The surface covered by this antibody Fv lay across the first and last helices of an archaeal Roadblock/LAMTOR2 domain-containing protein and reached a neighbouring strand. It mixed hydrophobic side chains with serines and charged groups.

Target sequence: MLERLMGALCAVPGVEQSYIIDDLGTIISSVGDVGFIPSTSMLGLIVNQATESAKVTGIGIVEEIWLEGEKRTIIDRLRTDLLLILEGRGGQLGRWRYAIESCRESVESLC

Starting heavy and light chains: VH: EVHLVESGGALVKPGGSLKLSCAASGFTFRKYPMSWVRQTPDKRLEWVATILSGGSPTYYPDSVKGQFTISRDNAKNTLYLQMSSLKSEDTAMYYCSIYTKYGLDYWGQGTSVTVSS VL: DVLMTQTPLSLPVSLGDQASISCKSSQSLLRSNGSSSLEWYLQKPGQSPKLLVYKASNRLSGVPDRFSGSGSGTDFTLKISRVEAEDLGTYYCFQTSIYTDAFGGGTKLEIK

Computed backbone of the complex, before any changes:
Amino acid sequence: MLERLMGALCAVPGVEQSYIIDDLGTIISSVGDVGFIPSTSMLGLIVNQATESAKVTGIGIVEEIWLEGEKRTIIDRLRTDLLLILEGRGGQLGRWRYAIESCRESVESLC
Amino acid sequence: EVHLVESGGALVKPGGSLKLSCAASGFTFRKYPMSWVRQTPDKRLEWVATILSGGSPTYYPDSVKGQFTISRDNAKNTLYLQMSSLKSEDTAMYYCSIYTKYGLDYWGQGTSVTVSS
Amino acid sequence: DVLMTQTPLSLPVSLGDQASISCKSSQSLLRSNGSSSLEWYLQKPGQSPKLLVYKASNRLSGVPDRFSGSGSGTDFTLKISRVEAEDLGTYYCFQTSIYTDAFGGGTKLEIK
């Protein structure tokens, strides 16, 4: 079931890969094109840097991180111990975010 | 304690329609995907529909696609299966079940559907 | 669609025997995290199916340790080290894929 939901996220225009990692760096689920999954340690560094910046600026808990360049990466705080990541190029950020929100509770309950 | 109670099973003629219900209690119904599974008289189990926690998307095997419609009412903690154009092959015990991270974790007792002339 | 093939269809045993049930899938059930998306269910006479084993080898809480699931990819086995009367019934393997779910045809474990 979980892989079915992750596959539906990859069907959104521009999404090439979807995956979930835990706070130990373990890949819980991964669906999409065979390519480089960013190092779980590099994702951890990005999240830690965003968390420190949020703490200093007082904006609260970091819920989402968007990296927009030649490719797009969304890092979504699915749960305190889980990150949901979408990676790809093109499409529209708003559609990616809507797709995540449409399946969030089901994805979380299956982890 | 998790409880699932199916109802609405009946004897129907070929070409008829029927709506099954599954009343859920003892867990947060809106958080979990739900499924219908049927058991034919030869004891084979067949998955027939799945619905996500928010009511969509829905999934069906090719054998029932376009014939069955799964739905849910999260305010009433109730799962439904609308069946149409029923055939003798649809004769089975129909179970509702909860998808958890383990699988089809909890099952009801089933409701019997018989399609016969 | 994924086809699930169980053997044997019927397995007559004496109490205390070891039992072994095979399940083969037409496609690999191996996922990127190294687990296989295969479950085992037991349906006792007059009851609904019950989940016993998930991810090929993990027993659900309350399942006796005489049950042992093994295998990966396409070939899976459920073993019962010493069959007890409460173990009698029909065993089903089950897979969930990106597209469809499917059960095996069942294996009836019965007394000789």

Nothing was measured in a lab: every structure and every effect came from computational prediction. Numbering runs sequentially along each chain. Each candidate was compared with the parent sequence, the best design up to that point, beginning with one that had no reliably predicted binding position.

In the heavy L52F+Y99E variant, predicted binding was weaker than in the parent sequence. The edits enlarged a CDR-H2 side chain and replaced a CDR-H3 aromatic with an acid. Neither design docked convincingly, so contacts could not explain the drop.

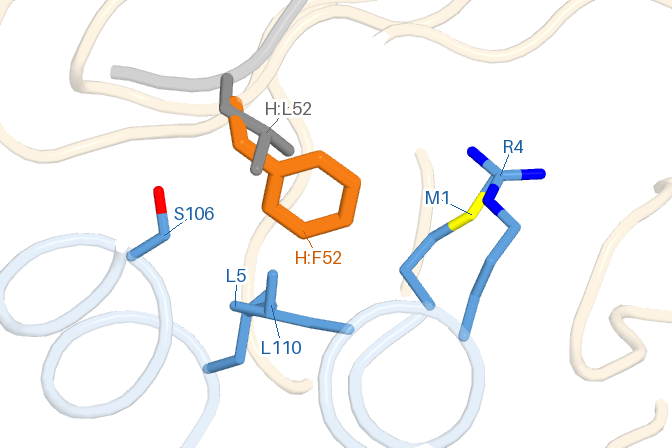
Heavy L52F near target Met1, Arg4 and Leu5, with the old side chain gray, the new one orange and target residues blue. Here and below, any dashes link polar atoms that lie close in one sampled model; the text goes by what most predictions agree on, which may be fewer bonds.

With light I98V, the parent sequence was matched as a predicted binder. Trimming a carbon from this CDR-L3 side chain left the docking uncertain, and the edit was dropped.

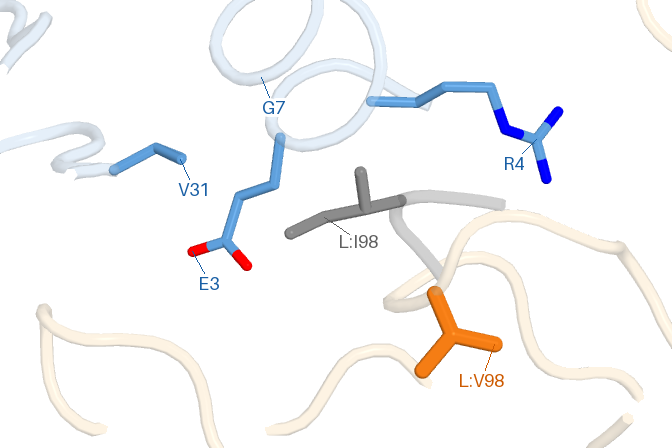
Light I98V near target Glu3, Arg4 and Val31.

The computed effect of heavy Y32F was neutral. In CDR-H1, the new phenylalanine rested against target Ser109, whereas the tyrosine could not be reliably placed. Removing the hydroxyl brought no clear benefit, and Tyr32 stayed.

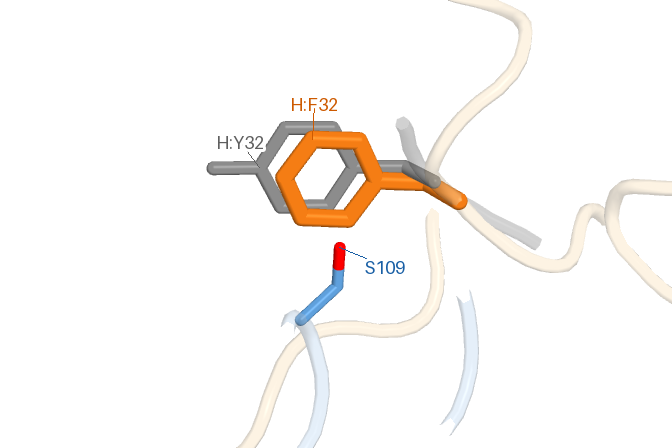
Heavy Y32F beside target Ser109.

In the heavy D105G variant, modelled binding was far stronger, and this became the parent sequence. The Fv now had a defined position on the target, yet Gly105 in CDR-H3 made no lasting contact. The benefit was presumably indirect, perhaps from removing a charge or letting the loop take another shape.

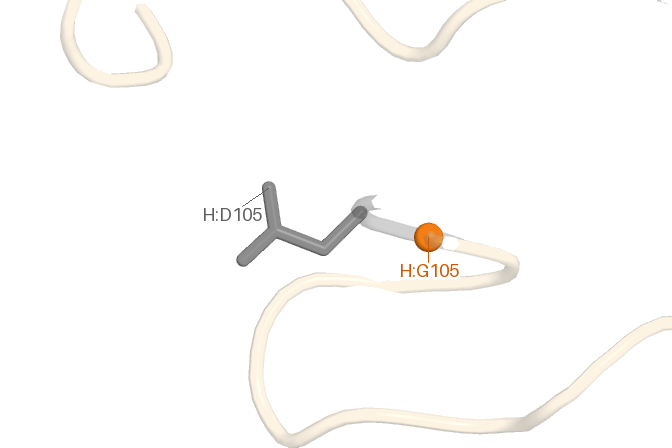
Heavy D105G, with no target residue close enough to be drawn.

Against heavy T50D + light S97Q, the parent sequence remained much the better predicted binder. Heavy Thr50 in CDR-H2 had only grazed target Met1 and Arg4, while aspartate packed against the first and formed a salt bridge with the second. However, light position 97 in CDR-L3 lost its backbone hydrogen bond to Arg4, and contacts with target Ala8, Ser30 and Ser106 disappeared. The new charge pair may have come at the cost of the wider fit, though neither edit was tested alone.

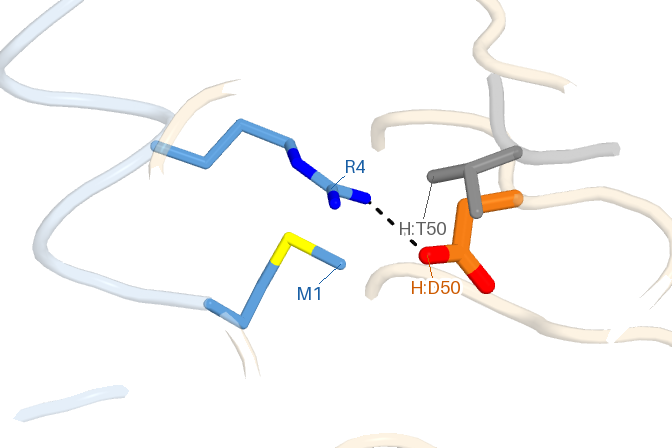
Heavy T50D beside target Met1 and Arg4.

The predicted effect of light Y99T was neutral, and it was not kept. Both side chains at this CDR-L3 position merely brushed target Arg4, suggesting that the ring contributed little. Heavy Pro57 lost its packing on target Ala8, and light Ile98 on target Val31, without evident cost.

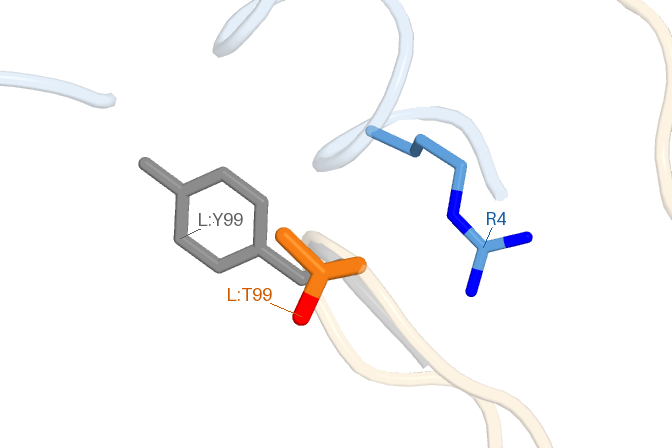
Light Y99T beside target Arg4.

In the light I98L+T100S variant, computed binding was stronger, and both CDR-L3 edits were carried forward. Leucine packed against target Glu3 and Val31 as isoleucine had, and both positions kept their backbone hydrogen bonds to target Arg4. The unchanged contacts did not explain the gain. Each edit removed a branch next to the backbone, which may have eased the loop's fit.

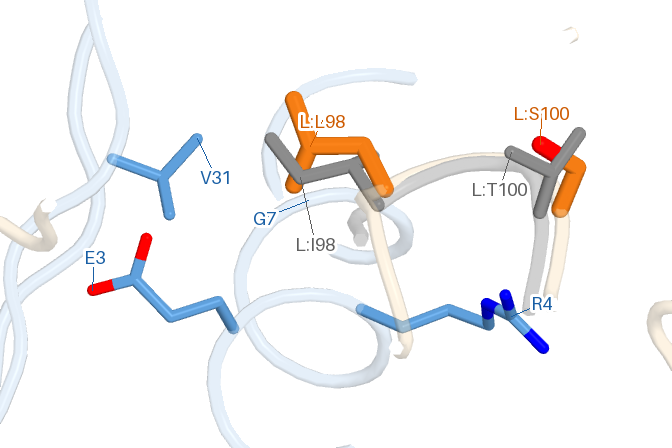
Light I98L+T100S among target Glu3, Arg4, Gly7 and Val31.

Compared with heavy Y32N+P33L, the parent sequence was expected to bind far better. In CDR-H1, Tyr32 had packed on target Ser109, but asparagine found no steady partner. Leu33 kept the proline's contact with target Leu110 while trading Met1 for Ser106. Although CDR-H2 gained some packing, heavy Lys31 lost its hold on target Glu105 and Ser106, and light Ser32 left target Ser30. Losing both the aromatic ring and the rigid proline probably shifted how the Fv sat.

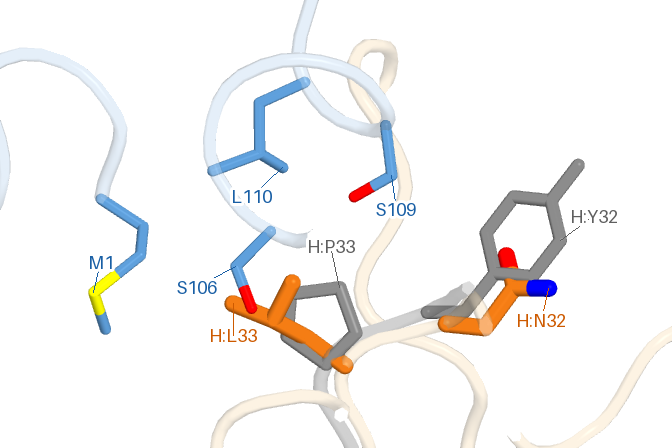
Heavy Y32N+P33L near target Met1, Ser106, Ser109 and Leu110, with the old binder laid onto the new pose.

The modelled effect of heavy Y32I+L52I + light D101N was a large reduction, and the Fv no longer docked reliably. In the parent sequence, heavy Tyr32 had packed on target Ser109, heavy Leu52 on target Leu5, and light Asp101 in CDR-L3 had formed a salt bridge with target Arg4. Asparagine cannot supply that charge, but the two changes in shape could also have been responsible.

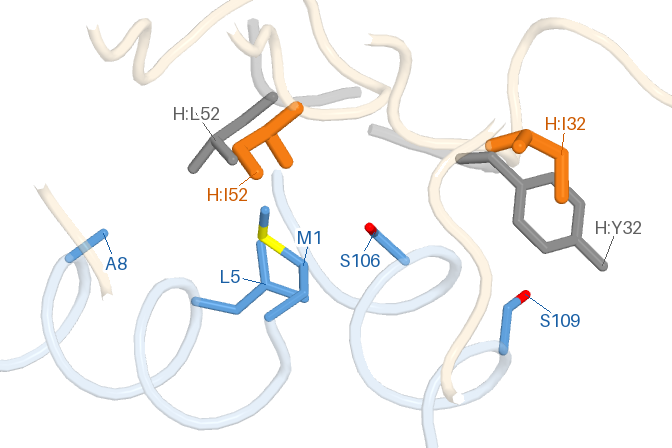
Heavy Y32I+L52I near target Leu5 and Ser109, with the variant laid onto the earlier design's pose.

In the heavy T100W + light L98I+S100D variant, predicted binding was far weaker, again without a dependable docking position. Heavy Thr100 in CDR-H3 had just reached target Leu110, and the two light residues had hydrogen-bonded to target Arg4 through their backbones. Isoleucine had already made the same contacts as light Leu98, so the bulky tryptophan or the added acid seemed the likelier cause.

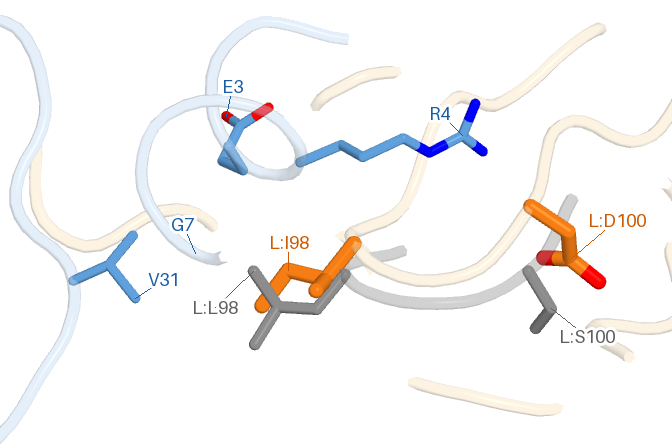
Light L98I+S100D near target Glu3, Arg4 and Val31.

With heavy G105D + light S100P, the parent sequence stayed by far the better modelled binder. The candidate had no convincing position on the target. It restored the aspartate of the poorly docked starting design, and proline may have constrained the backbone through which light Ser100 had bonded to target Arg4. Either change could have been enough.

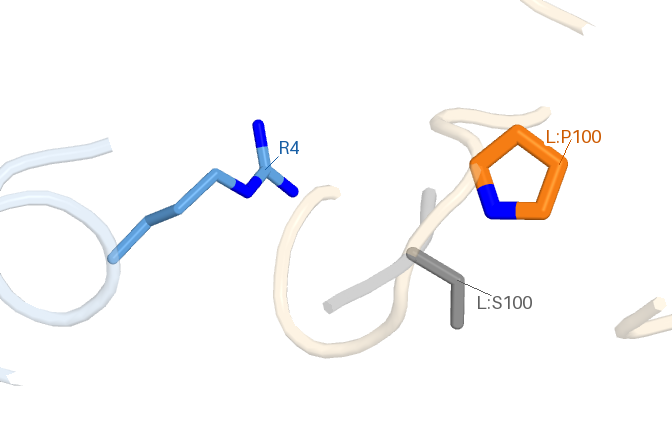
Light S100P beside target Arg4.

The computed effect of heavy K31R+S53N+G55D was a large improvement, and all three edits entered the parent sequence. In CDR-H1, Arg31 kept the lysine's packing on target Glu105 and its backbone hydrogen bond to target Ser106. It added a salt bridge with Glu105 and hydrogen bonds to that residue's backbone and to target Ser109, as suits arginine's broad, charged tip.

In CDR-H2, Asn53 exchanged the serine's hydrogen bond to target Ser106 for packing there and a bond to the backbone of target Ser102. Asp55 had no steady contact, like the glycine before it. Heavy Tyr32, Pro33 and Leu52 also gained packing on target Leu110, Leu5 and Arg4, respectively. Arg31 offered the most visible explanation, but no variant isolated it.

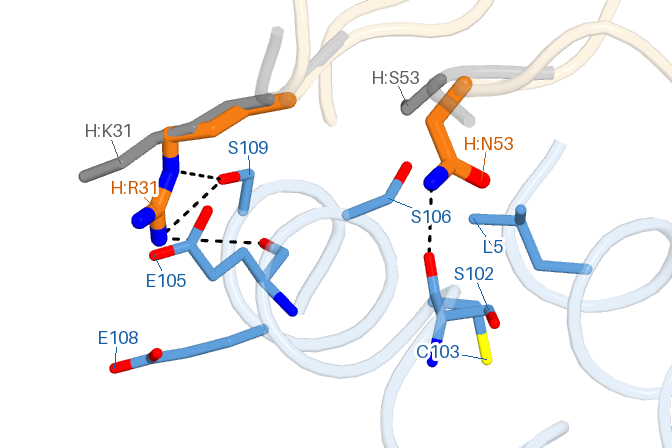
Heavy K31R+S53N along target Ser102, Glu105, Ser106 and Ser109.

In the heavy R31G+Y59Q + light N33M variant, expected binding was far weaker. Gly31 only skimmed the helix that arginine had gripped, and packing on target Ser106, Leu110 and Cys111 was lost elsewhere. In CDR-L1, light Met33 packed on target Ile27 but gave up the asparagine's hydrogen bond to the backbone of target Ile28. Heavy Gln59 in CDR-H2 kept the tyrosine's packing on target Arg4 and added a hydrogen bond, while heavy Asp55 reached target Tyr98. These gains apparently could not offset the losses.

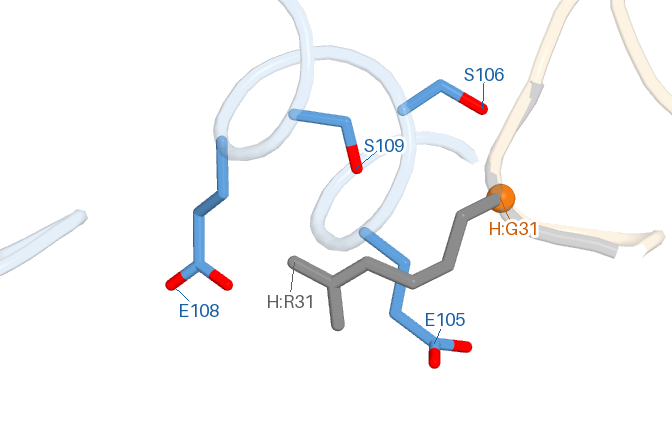
Heavy R31G beside target Glu105, Ser106 and Ser109.

Against heavy L52V, the parent sequence was much the better predicted binder. Leucine had spanned target Arg4 and Leu5, whereas the shorter valine reached only Leu5. Heavy Arg31 also lost hydrogen bonds to target Glu105 and Ser109, and heavy Tyr32 came away from target Leu110. This single edit suggested that leucine's shape helped seat CDR-H1 as well.

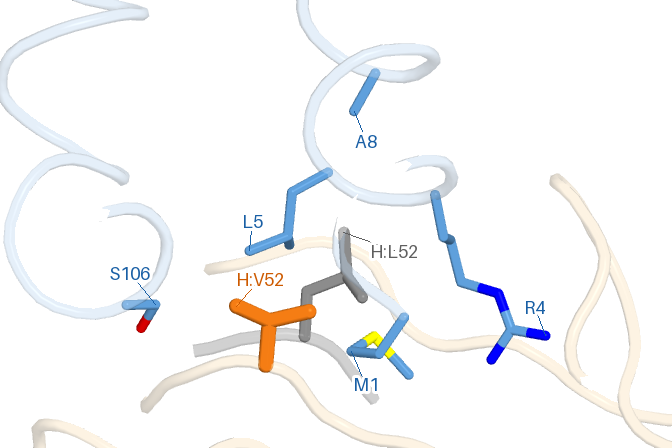
Heavy L52V near target Met1, Arg4 and Leu5.

The modelled effect of heavy R30G was neutral, and the parent sequence was retained. Glycine lost this CDR-H1 position's salt bridge with target Glu105, perhaps at little cost because heavy Arg31 already paired with the same acid.

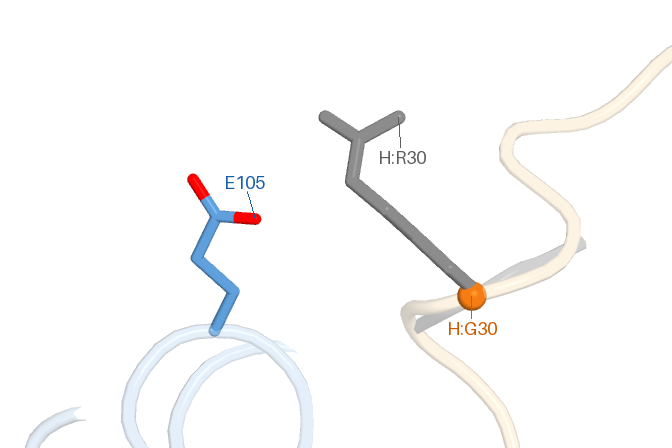
Heavy R30G beside target Glu105.

The best design overall carried heavy K31R+S53N+G55D+D105G and light I98L+T100S. It had a confidently modelled interface and was predicted to bind far better than the starting design.

Final heavy and light chains: VH: EVHLVESGGALVKPGGSLKLSCAASGFTFRRYPMSWVRQTPDKRLEWVATILNGDSPTYYPDSVKGQFTISRDNAKNTLYLQMSSLKSEDTAMYYCSIYTKYGLGYWGQGTSVTVSS VL: DVLMTQTPLSLPVSLGDQASISCKSSQSLLRSNGSSSLEWYLQKPGQSPKLLVYKASNRLSGVPDRFSGSGSGTDFTLKISRVEAEDLGTYYCFQTSLYSDAFGGGTKLEIK

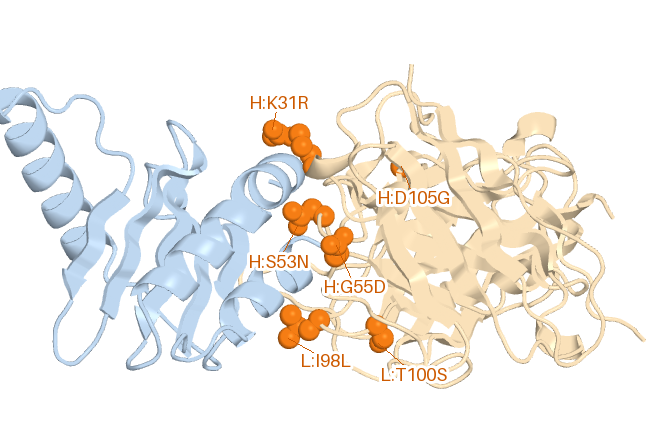
The whole final complex, with the target pale blue, the binder pale orange and side chains that differ from the start as orange spheres.

Taken together, the predictions favored holding both of the target's terminal helices. On the first, target Arg4 was met by the backbone of light Ser97, Leu98 and Ser100 and by the acid of light Asp101. Target Met1 and Leu5 took hydrophobic packing from heavy Pro33, with heavy Leu52 also covering Leu5 and Arg4. On the last helix, the favored combination was a long, basic hydrogen-bond donor at heavy 31 for target Glu105 and Ser109, an aromatic at heavy 32 and a small amide at heavy 53. Light Ser32, Asn33 and Leu98 extended the interface to the target's strand, while glycine at heavy 105 helped without touching the target.

The clearest things to avoid were shortening heavy Leu52 and restoring the acid at heavy 105. Combined edits that stripped heavy Arg31, reshaped heavy Tyr32 and Pro33, or disturbed the light loop around target Arg4 were also disfavored, even when they created new contacts. Heavy 30 and light 99 appeared the most tolerant of change.